# An antibody Fv against the copper resistance protein CopZ

The surface covered by this antibody comprised a cysteine-bearing loop, the helix that follows it, and neighboring strands and loops of CopZ, a copper resistance protein from Enterococcus. All structures and binding effects described here were computed, and none has been tested by experiment.

Target sequence: MEKTVEMAGLSCEGCAANVRERFEAVAGVQSVSIDLSRKTATVTSDQVVDKAALDQALADTKYKIVNELA

Starting Fv: VH: QVQLQESGPGLVKPSETLSLTCTVSGYSIEDIAELGWIRQPPGKGLEWIGSIVDDGFTLYNPSLKTRVTISVDTSKNQFSLKLSSVTAADTAVYYCARSYDGEFADEEEDIHGFDIWGQGTMVTVSS VL: QSALTQPPSASGSPGQSVTISCTGTSSNIGGYSFVSWYQQHPGKAPKLMIYEDSKRPSGVPDRFSGSKSGNTASLTVSGLQAEDEADYYCSSWDRNYGGVFGGGTKLTVL

Backbone model:
């Protein structure tokens, strides 16, 4: 399964690495790909991963999910 | 105008800790995208040591990770590097550098690269 | 061993164009990571010439251009001038190693 989200706050390569690490710690997530030019994260998982779980992984950070893309 | 300046001892004995400070002026490090340390051994290429981003999240070159600490002192607008257990292989010019966050400079566009560097400071590891 | 491969040297005559390659892998250049290019004159700090694969910071002349295709990025310097003689480094983010630099290319203007 793949979910792509549009992000705010992705302002650097280190920022992208931070988000990737946080999303990779979410249950069921197998991999995360960050596209800094599009400001998107693509989450590959073996189970449904909803926005609320990804939002929780970003709690205490400046990073926000602003849209879910199909 | 934003400026970065490295400071610290130029000579460190083997097995001791290399300690450097980068002083940032004209820019608040609380509004950072990324602040990094990069080194260059004499006559050789650039090597990223590590970075600190926004909320204090640190990223380290895996080859150095066990020996590196990067930290921020927001009250002094400084960030620092500690590299423990140094050897002659750690002799290099050390640079601090920043990646621009356009969000805090009222700009639409970030610069995803180190756009401002300090002048560099030579650190020699020798008995 | 640098994670990004550059030719160790390149040369051209004044007014000509030179292209410097930077080859990585799917874990860096080929994996959506941006490529940056830095110019370094002897005894000086690096200067950012290209970011986000092809963008120029303010003050960098448009004769410096960058591109990326697959695992390879390129820096092209057109209208070569004597002051372009310097070392050039590419940089990207590697999924496993973090920030990585190429080994550098010494550009000589003949």
């Amino acid at each position: 399964m793949e979910k792509t989200v549009e992000m705010a706050g992705l302002s650097c390569e280190g920022c992208a690495a931070n988000v990737r690490e946080r999303f990779e710690a979410v249950a069921g997530v197998q991999s995360v790909s960050i596209d800094l030019s599009r400001k998107t994260a693509t989450v590959t998982s073996d189970q449904v991963v909803d926005k609320a779980a990804l939002d929780q992984a970003l709690a205490d950070t400046k990073y926000k999910i602003v849209n879910e893309l199909a | 105008q934003v400026q970065l300046q490295e400071s610290g001892p130029g000579l460190v004995k083997p097995s001791e800790t290399l300690s450097l400070t980068c002083t940032v002026s004209g820019y608040s490090i609380e509004d950072i995208a990324e602040l990094g340390w990069i080194r260059q051994p004499p006559g050789k290429g650039l090597e990223w040591i590590g970075s600190i981003v926004d909320d204090g999240f640190t990223l380290y070159n895996p080859s150095l990770k066990t020996r590196v600490t990067i930290s921020v002192d927001t009250s002094k607008n400084q960030f620092s590097l500690k590299l423990s257990s140094v050897t002659a292989a750690d002799t290099a010019v050390y640079y601090c550098a920043r990646s621009y966050d356009g969000e805090f400079a009222d700009e639409e566009e970030d610069i995803h690269g180190f756009d401002i560097w300090g002048q560099g400071t030579m650190v020699t590891v020798s008995s | 061993q640098s994670a990004l491969t550059q030719p160790p040297s390149a040369s051209g005559s004044p007014g000509q164009s030179v292209t410097i390659s930077c080859t990585g892998t799917s874990s860096n250049i080929g994996g959506y990571s941006f490529v940056s290019w830095y110019q370094q004159h002897p005894g000086k700090a690096p200067k950012l010439m290209i970011y986000e694969d092809s963008k120029r910071p303010s003050g960098v002349p448009d004769r410096f251009s960058g591109s990326k295709s697959g695992n390879t990025a390129s820096l092209t310097v057109s209208g070569l001038q004597a002051e372009d003689e310097a070392d050039y480094y590419c940089s990207s983010w590697d999924r496993n190693y973090g920030g990585v630099f190429g080994g550098g290319t010494k550009l000589t203007v003949l």

HC and LC mark the antibody's heavy and light chains, and unprefixed residues belong to the target. Numbering is sequential along each chain. Each mutant was compared with its parent, the best design up to that point.

## The rim: LC loops and HC CDR2

For LC Phe34→Tyr/Arg95→Asp, the predicted verdict on binding was neutral. LC Tyr34 kept the backbone hydrogen bond to Glu13 and the packing on Leu36 and Ser37, and added hydrogen bonds to the backbone of that pair. LC Asp95 removed a positive charge near Arg20 but made little contact. Elsewhere, HC Asp54 lost its hydrogen bond to Tyr63, which may have offset any benefit. The starting design remained the parent.

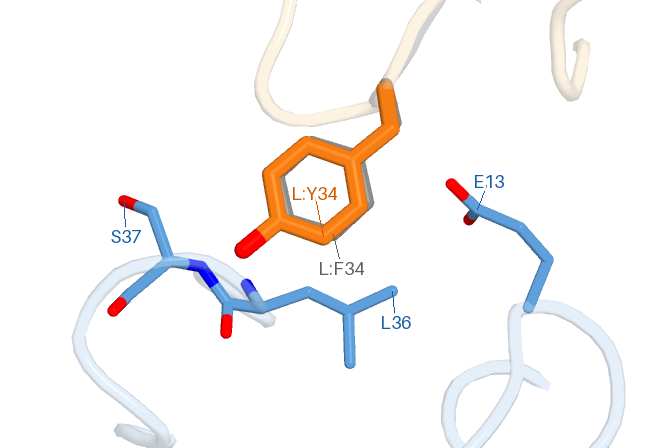
LC Phe34→Tyr beside Glu13, Leu36 and Ser37, with the old side chain in gray, the new one in orange and target residues in blue. Each close-up shows one of several predicted models, with close polar atoms joined by dashes; the text counts only contacts that most of the models share.

Modelled with the target, HC Leu59→Gly/LC Tyr32→Phe seemed no different as a binder and was set aside. Glycine gave up the packing of HC Leu59 on Gly14 and Ala17, while LC Phe32 lay against Asp35 as tyrosine had. Neither the leucine side chain nor the tyrosine hydroxyl appeared essential.

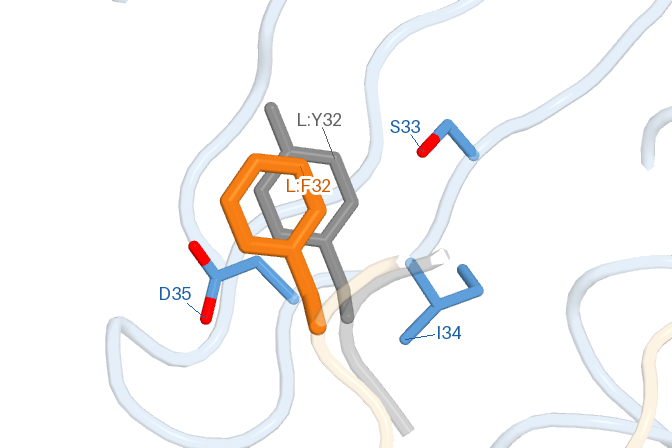
LC Tyr32→Phe beside Ser33, Ile34 and Asp35.

HC Asp54→Gln gave predicted parity with the parent and was not kept. Aspartate had packed on Lys62 and Tyr63 and hydrogen-bonded to the latter, whereas the longer, neutral glutamine rested on Thr61 and Lys62. HC Asp55 gained a salt bridge with Arg22, so the loop may simply have traded one polar contact for another.

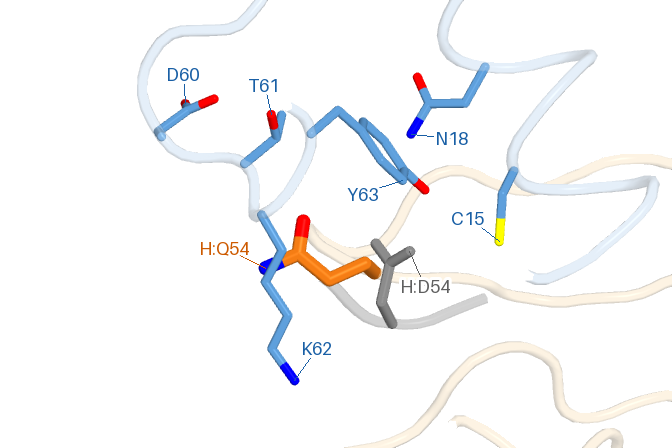
HC Asp54→Gln with Thr61, Lys62, Tyr63 and nearby target residues.

## The cysteine loop and its surroundings

Against the parent, HC Glu34→Thr/Phe57→Gln/Tyr100→Leu/LC Ser33→Tyr lowered predicted affinity and was dropped. No reliable binding arrangement emerged, so the new contacts were unknown. HC Glu34 had packed on Cys12 and hydrogen-bonded to the Gly14 backbone, and HC Phe57 had covered Asn18 and Glu21. The other positions had only grazed the target. Shortening the glutamate or removing the ring could have been costly, but the effects were inseparable.

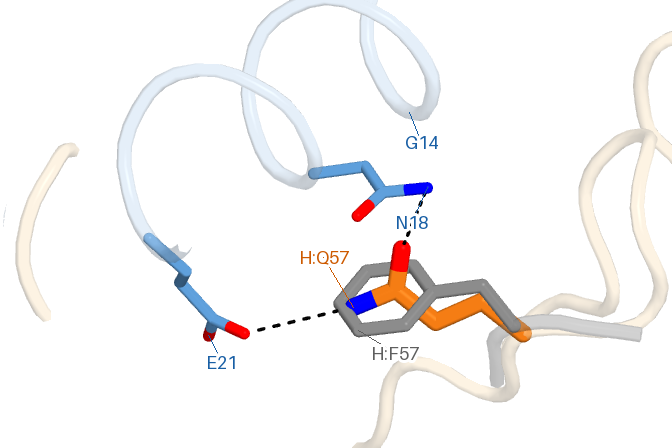
HC Phe57→Gln near Gly14, Asn18 and Glu21.

With HC Tyr100→His/Asp101→Glu, computed binding came out about equal, leaving the parent unchanged. HC position 100 still only brushed Ser11. HC Glu101 preserved both the packing on Ser11 and the salt bridge with Lys62, suggesting that the flexible lysine could accommodate a longer acid.

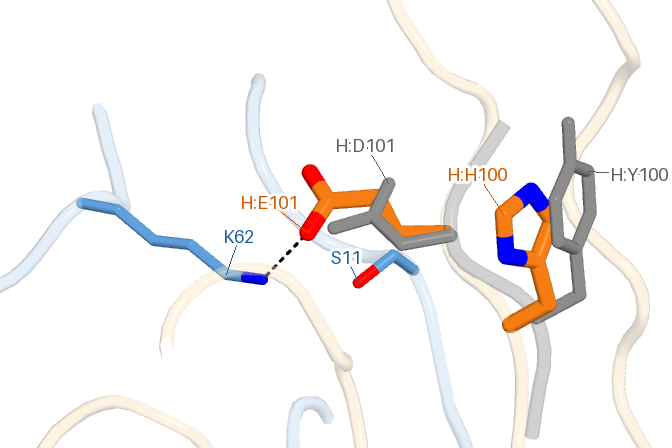
HC Asp101→Glu and Tyr100→His near Ser11 and Lys62.

The expected effect of HC Asp55→Gln/Phe57→Asn/Asp110→Ser/LC Phe34→Lys on affinity was detrimental, and it was discarded. The model could not place this mutant with confidence. The mutations removed the rings lying on Asn18 and Glu21 and on Leu36 and Ser37, along with the HC Asp110 salt bridge to Lys39. HC Asp55 had scarcely reached Asp60. The combined loss of packing and charge pairing was a plausible cause.

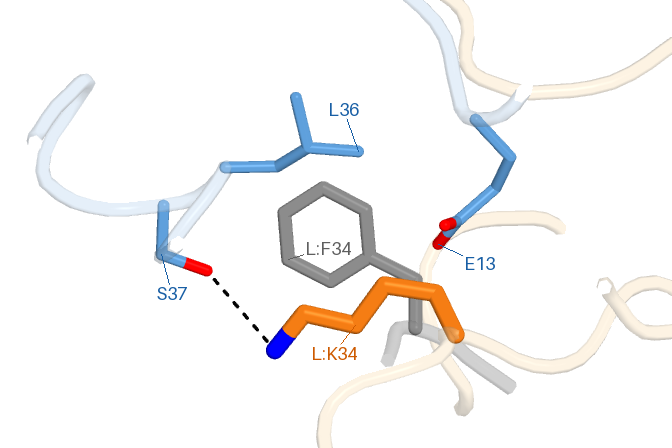
LC Phe34→Lys near Glu13, Leu36 and Ser37.

For HC His112→Glu/LC Arg95→Ser, the predicted verdict was unfavorable, and the parent stayed. HC His112 had packed on Ser11 and hydrogen-bonded to its backbone, while LC Arg95 had sat near the like-charged Arg20. The mutant's pose was uncertain. Because an earlier mutant had tolerated losing that arginine, suspicion fell on the glutamate, whose charge might be poorly accommodated against the loop.

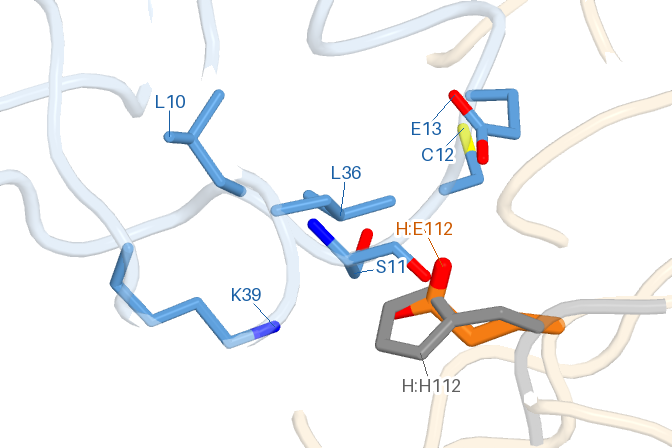
HC His112→Glu among Leu10, Ser11, Cys12, Glu13, Leu36 and Lys39.

In the model, HC Asp54→Ile/Tyr100→Phe/Asp110→Tyr/His112→Arg seemed a weaker binder and was not retained. It too lacked a dependable pose. The mutations removed the carboxylates that had engaged Tyr63 and Lys39 and replaced the histidine on Ser11 with a positive side chain. Repulsion from Lys39 was possible, though no single mutation could be blamed.

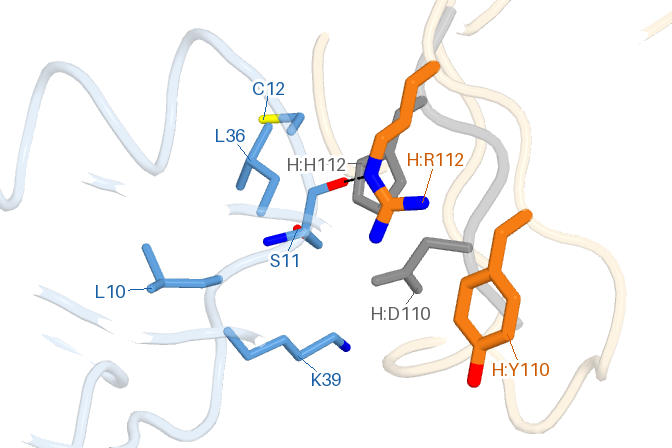
HC His112→Arg and Asp110→Tyr near Ser11, Cys12, Leu36 and Lys39.

HC His112→Tyr gave a predicted gain in binding and became the parent. Where histidine had engaged Ser11, tyrosine packed on Ser11, Cys12 and Leu36 and hydrogen-bonded to the Leu10 backbone and to Lys39. The larger ring with its polar tip apparently bridged the cysteine loop and the segment beside it. Elsewhere, HC Ala33 reached Ser11, HC Asp55 engaged Asn18 and Arg22, and HC Asp54 lost its bond to Tyr63. As the only mutation, the tyrosine could be credited with the gain.

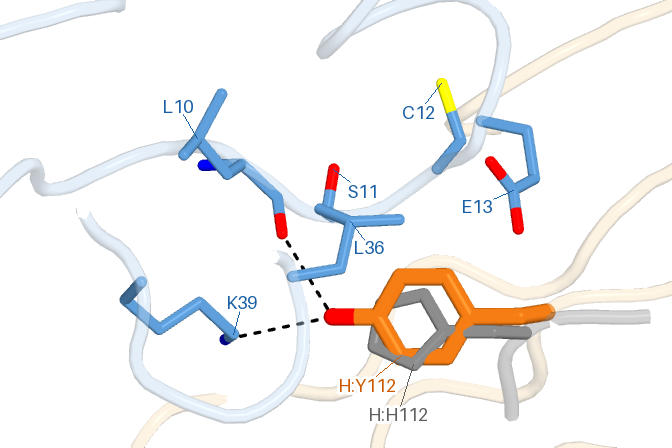
HC His112→Tyr among Leu10, Ser11, Cys12, Glu13, Leu36 and Lys39.

## The helix face and the adjoining loop

Relative to this parent, HC Leu59→His reduced predicted affinity and was rejected. Histidine kept the packing on Gly14 and Ala17 and added hydrogen bonds to the Gly14 backbone and Asn18. Meanwhile, HC Asp55 exchanged its Arg22 salt bridge for a hydrogen bond to Tyr63. The contacts did not clearly explain the loss, although burying a polar ring can cost more than its hydrogen bonds repay.

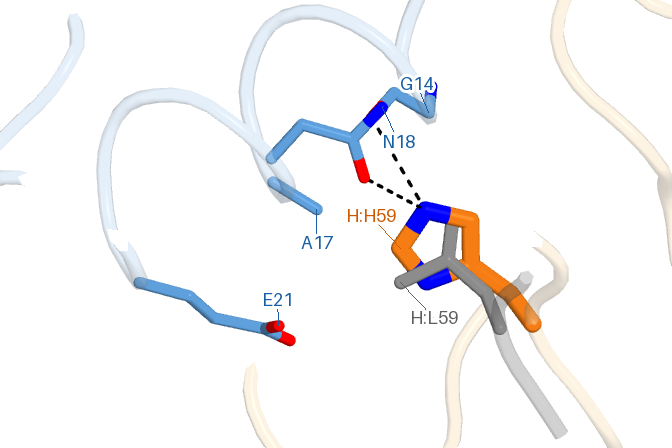
HC Leu59→His beside Gly14, Ala17, Asn18 and Glu21.

With HC Ala33→Ser/Asp110→Asn, modelled binding came out roughly level, and neither mutation was adopted. HC Ser33 retained the packing on Ser11 and Cys12 and added a hydrogen bond to Ser11. HC Asn110 still touched Ser11 but, being uncharged, lost the salt bridge with Lys39. The changes may have cancelled, or both may have mattered little.

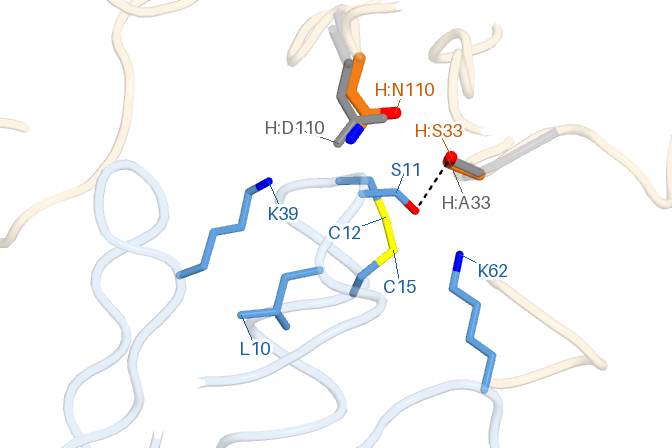
HC Ala33→Ser and Asp110→Asn near Ser11, Cys12 and Lys39.

The expected effect of HC Glu103→Tyr/LC Arg95→Tyr was beneficial, and both mutations were carried forward. In the parent, LC Arg95 had formed a salt bridge with Glu24 and a hydrogen bond to the Val32 backbone, but lay against the like-charged Arg20. LC Tyr95 packed on Arg20, bonded to it through its own backbone, and hydrogen-bonded to Glu24. HC Phe57 also reached Ala17. Relief of repulsion may have helped, though earlier mutants lacking the arginine had not improved. HC position 103 made no persistent contact either way, but an indirect contribution remained possible.

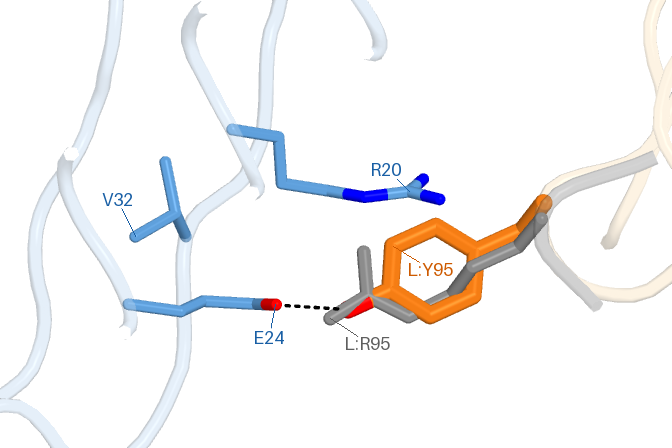
LC Arg95→Tyr beside Arg20, Glu24 and Val32.

For HC Asp101→Asn/Tyr112→Gln, the predicted verdict was strongly unfavorable, and the parent was retained. HC Asn101 kept a hydrogen bond to Ser11 but lost the Lys62 salt bridge. HC Gln112 engaged only Ser11, much as histidine once had, giving up Leu10, Cys12, Leu36 and Lys39. Given the tyrosine's earlier benefit, its removal probably accounted for much of the decline.

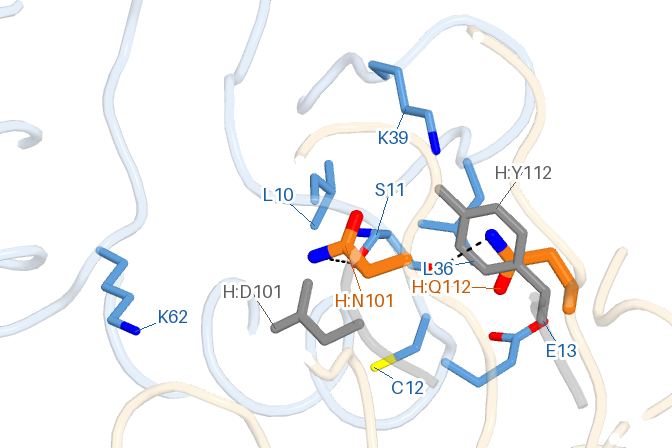
HC Tyr112→Gln and Asp101→Asn with Leu10, Ser11, Cys12, Leu36, Lys39 and Lys62.

Modelled in the complex, HC Phe57→Tyr/Asp101→Ser/Gly113→Ala/LC Phe34→Ile seemed a stronger binder and became the parent. HC Tyr57 kept the ring's packing on Ala17, Asn18 and Glu21 and added a hydrogen bond to Glu21, a natural partner for its hydroxyl. HC Ser101 merely packed on Ser11, so the salt bridge to Lys62 appeared dispensable here. HC Ala113 made no lasting contact, and LC Ile34 retained only Leu36. Nearby, HC Val53 reached Cys12, HC Tyr103 reached Gly9 and LC Glu52 hydrogen-bonded to Ser37, while LC Trp93 left Gly14. The gain belonged to the set as a whole.

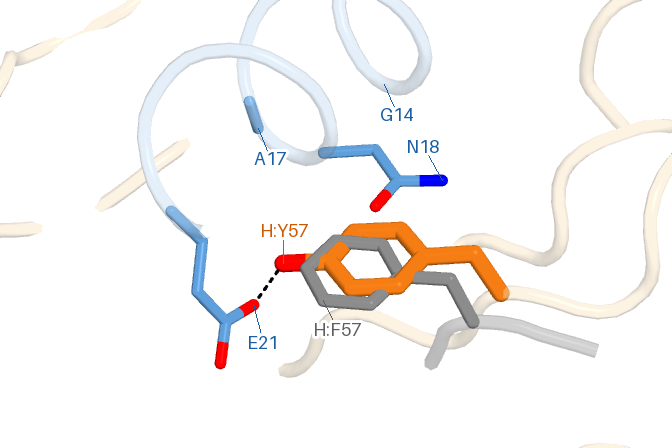
HC Phe57→Tyr beside Gly14, Ala17, Asn18 and Glu21.

HC Tyr57→Met/LC Tyr95→Leu produced a large predicted loss in binding and was discarded. HC Met57 still touched Asn18 and Glu21 but lost Ala17 and the hydrogen bond to Glu21. LC Leu95 packed on Arg20 without bonding to it or to Glu24. Purely nonpolar side chains may have suited this charged helix face poorly.

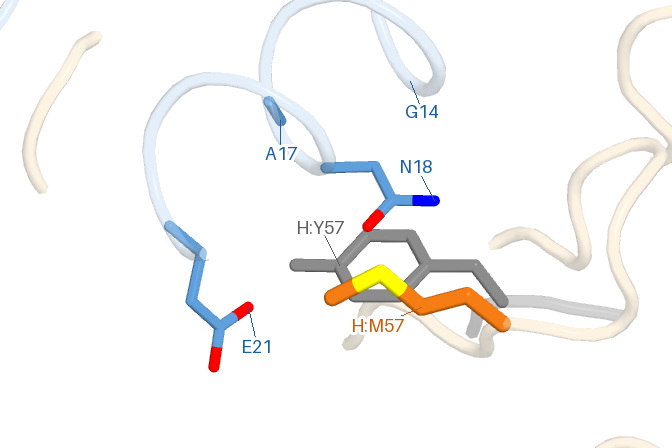
HC Tyr57→Met beside Gly14, Ala17, Asn18 and Glu21.

With the parent as baseline, HC Leu59→Asn/LC Tyr95→Thr raised predicted affinity, and both mutations were kept. HC Leu59 had packed on Gly14, but asparagine only skimmed Gly14 and Ala17. LC Thr95 gave up the bonds to Arg20 and Glu24 and hardly met the target. LC Trp93 regained Gly14, though it had also done so in the preceding mutant, so the contacts left the improvement unexplained. With LC Tyr95 evidently replaceable, the preceding loss more likely arose from HC Met57 or from leucine specifically.

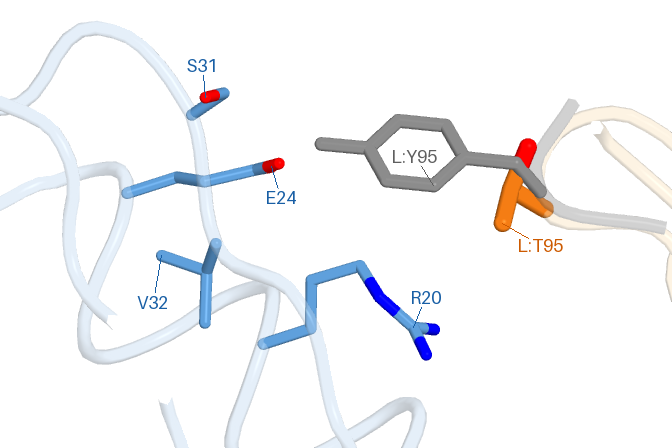
LC Tyr95→Thr near Arg20, Glu24, Ser31 and Val32.

With HC Asp55→Met/LC Trp93→Arg, computed binding came out far weaker, and the parent stood. No trustworthy pose was obtained. HC Asp55 had hydrogen-bonded to Asn18 and Tyr63, a role methionine could hardly fill. LC Trp93 had covered Glu13, Gly14 and Ala17, and arginine replaced that broad ring with a positive charge not far from Arg20. Either mutation could have been responsible.

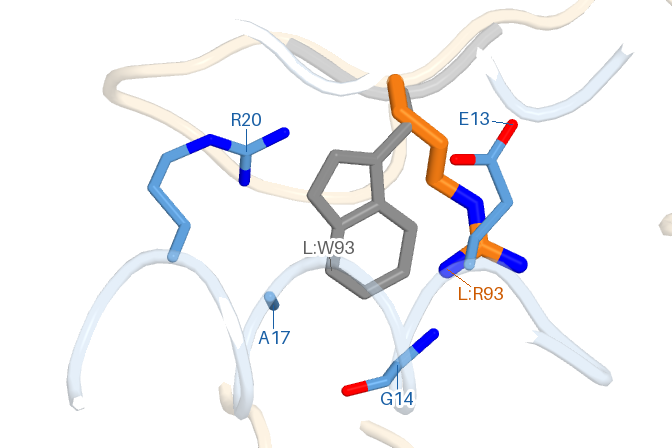
LC Trp93→Arg, laid onto the parent's pose, with Glu13, Gly14, Ala17 and Arg20.

## The interface as a whole

The best design carried HC Phe57→Tyr/Leu59→Asn/Asp101→Ser/Glu103→Tyr/His112→Tyr/Gly113→Ala and LC Phe34→Ile/Arg95→Thr. Its interface was modelled with confidence, and it was predicted to bind far better than the starting Fv.

Final Fv: VH: QVQLQESGPGLVKPSETLSLTCTVSGYSIEDIAELGWIRQPPGKGLEWIGSIVDDGYTNYNPSLKTRVTISVDTSKNQFSLKLSSVTAADTAVYYCARSYSGYFADEEEDIYAFDIWGQGTMVTVSS VL: QSALTQPPSASGSPGQSVTISCTGTSSNIGGYSIVSWYQQHPGKAPKLMIYEDSKRPSGVPDRFSGSKSGNTASLTVSGLQAEDEADYYCSSWDTNYGGVFGGGTKLTVL

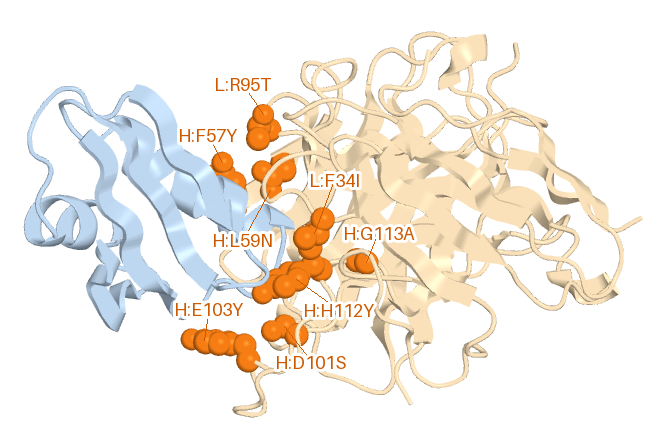
The final complex, with the target in pale blue, the binder in pale orange and side chains that differ from the start as orange spheres.

The predictions favored aromatic side chains across the cysteine loop and helix, supported by polar contacts. The clearest preference was for tyrosine at HC 112, packing on Ser11, Cys12 and Leu36 and hydrogen-bonding to Lys39 and the target backbone. HC Tyr57 on Ala17, Asn18 and Glu21 and LC Trp93 on Glu13, Gly14 and Ala17 also looked worth preserving, although neither was tested alone.

Around these, the favored design placed small or nonpolar residues, HC Ala33 and Val53, against Cys12. Carboxylates met the Gly14 backbone (HC Glu34), Asn18 and Tyr63 (HC Asp55), Lys62 (HC Asp54), Lys39 (HC Asp110) and Ser37 (LC Glu52). The charges at HC 54 and 110 had each proved replaceable in earlier parents, and small polar residues sufficed at HC 59, HC 101 and LC 95.

The predictions argued against histidine at HC 59. They also disfavored combinations that put glutamate, arginine or glutamine at HC 112, removed the ring at HC 57, or replaced HC Asp55 and LC Trp93 together. Extra hydrogen bonds alone were not a reliable sign of better predicted binding.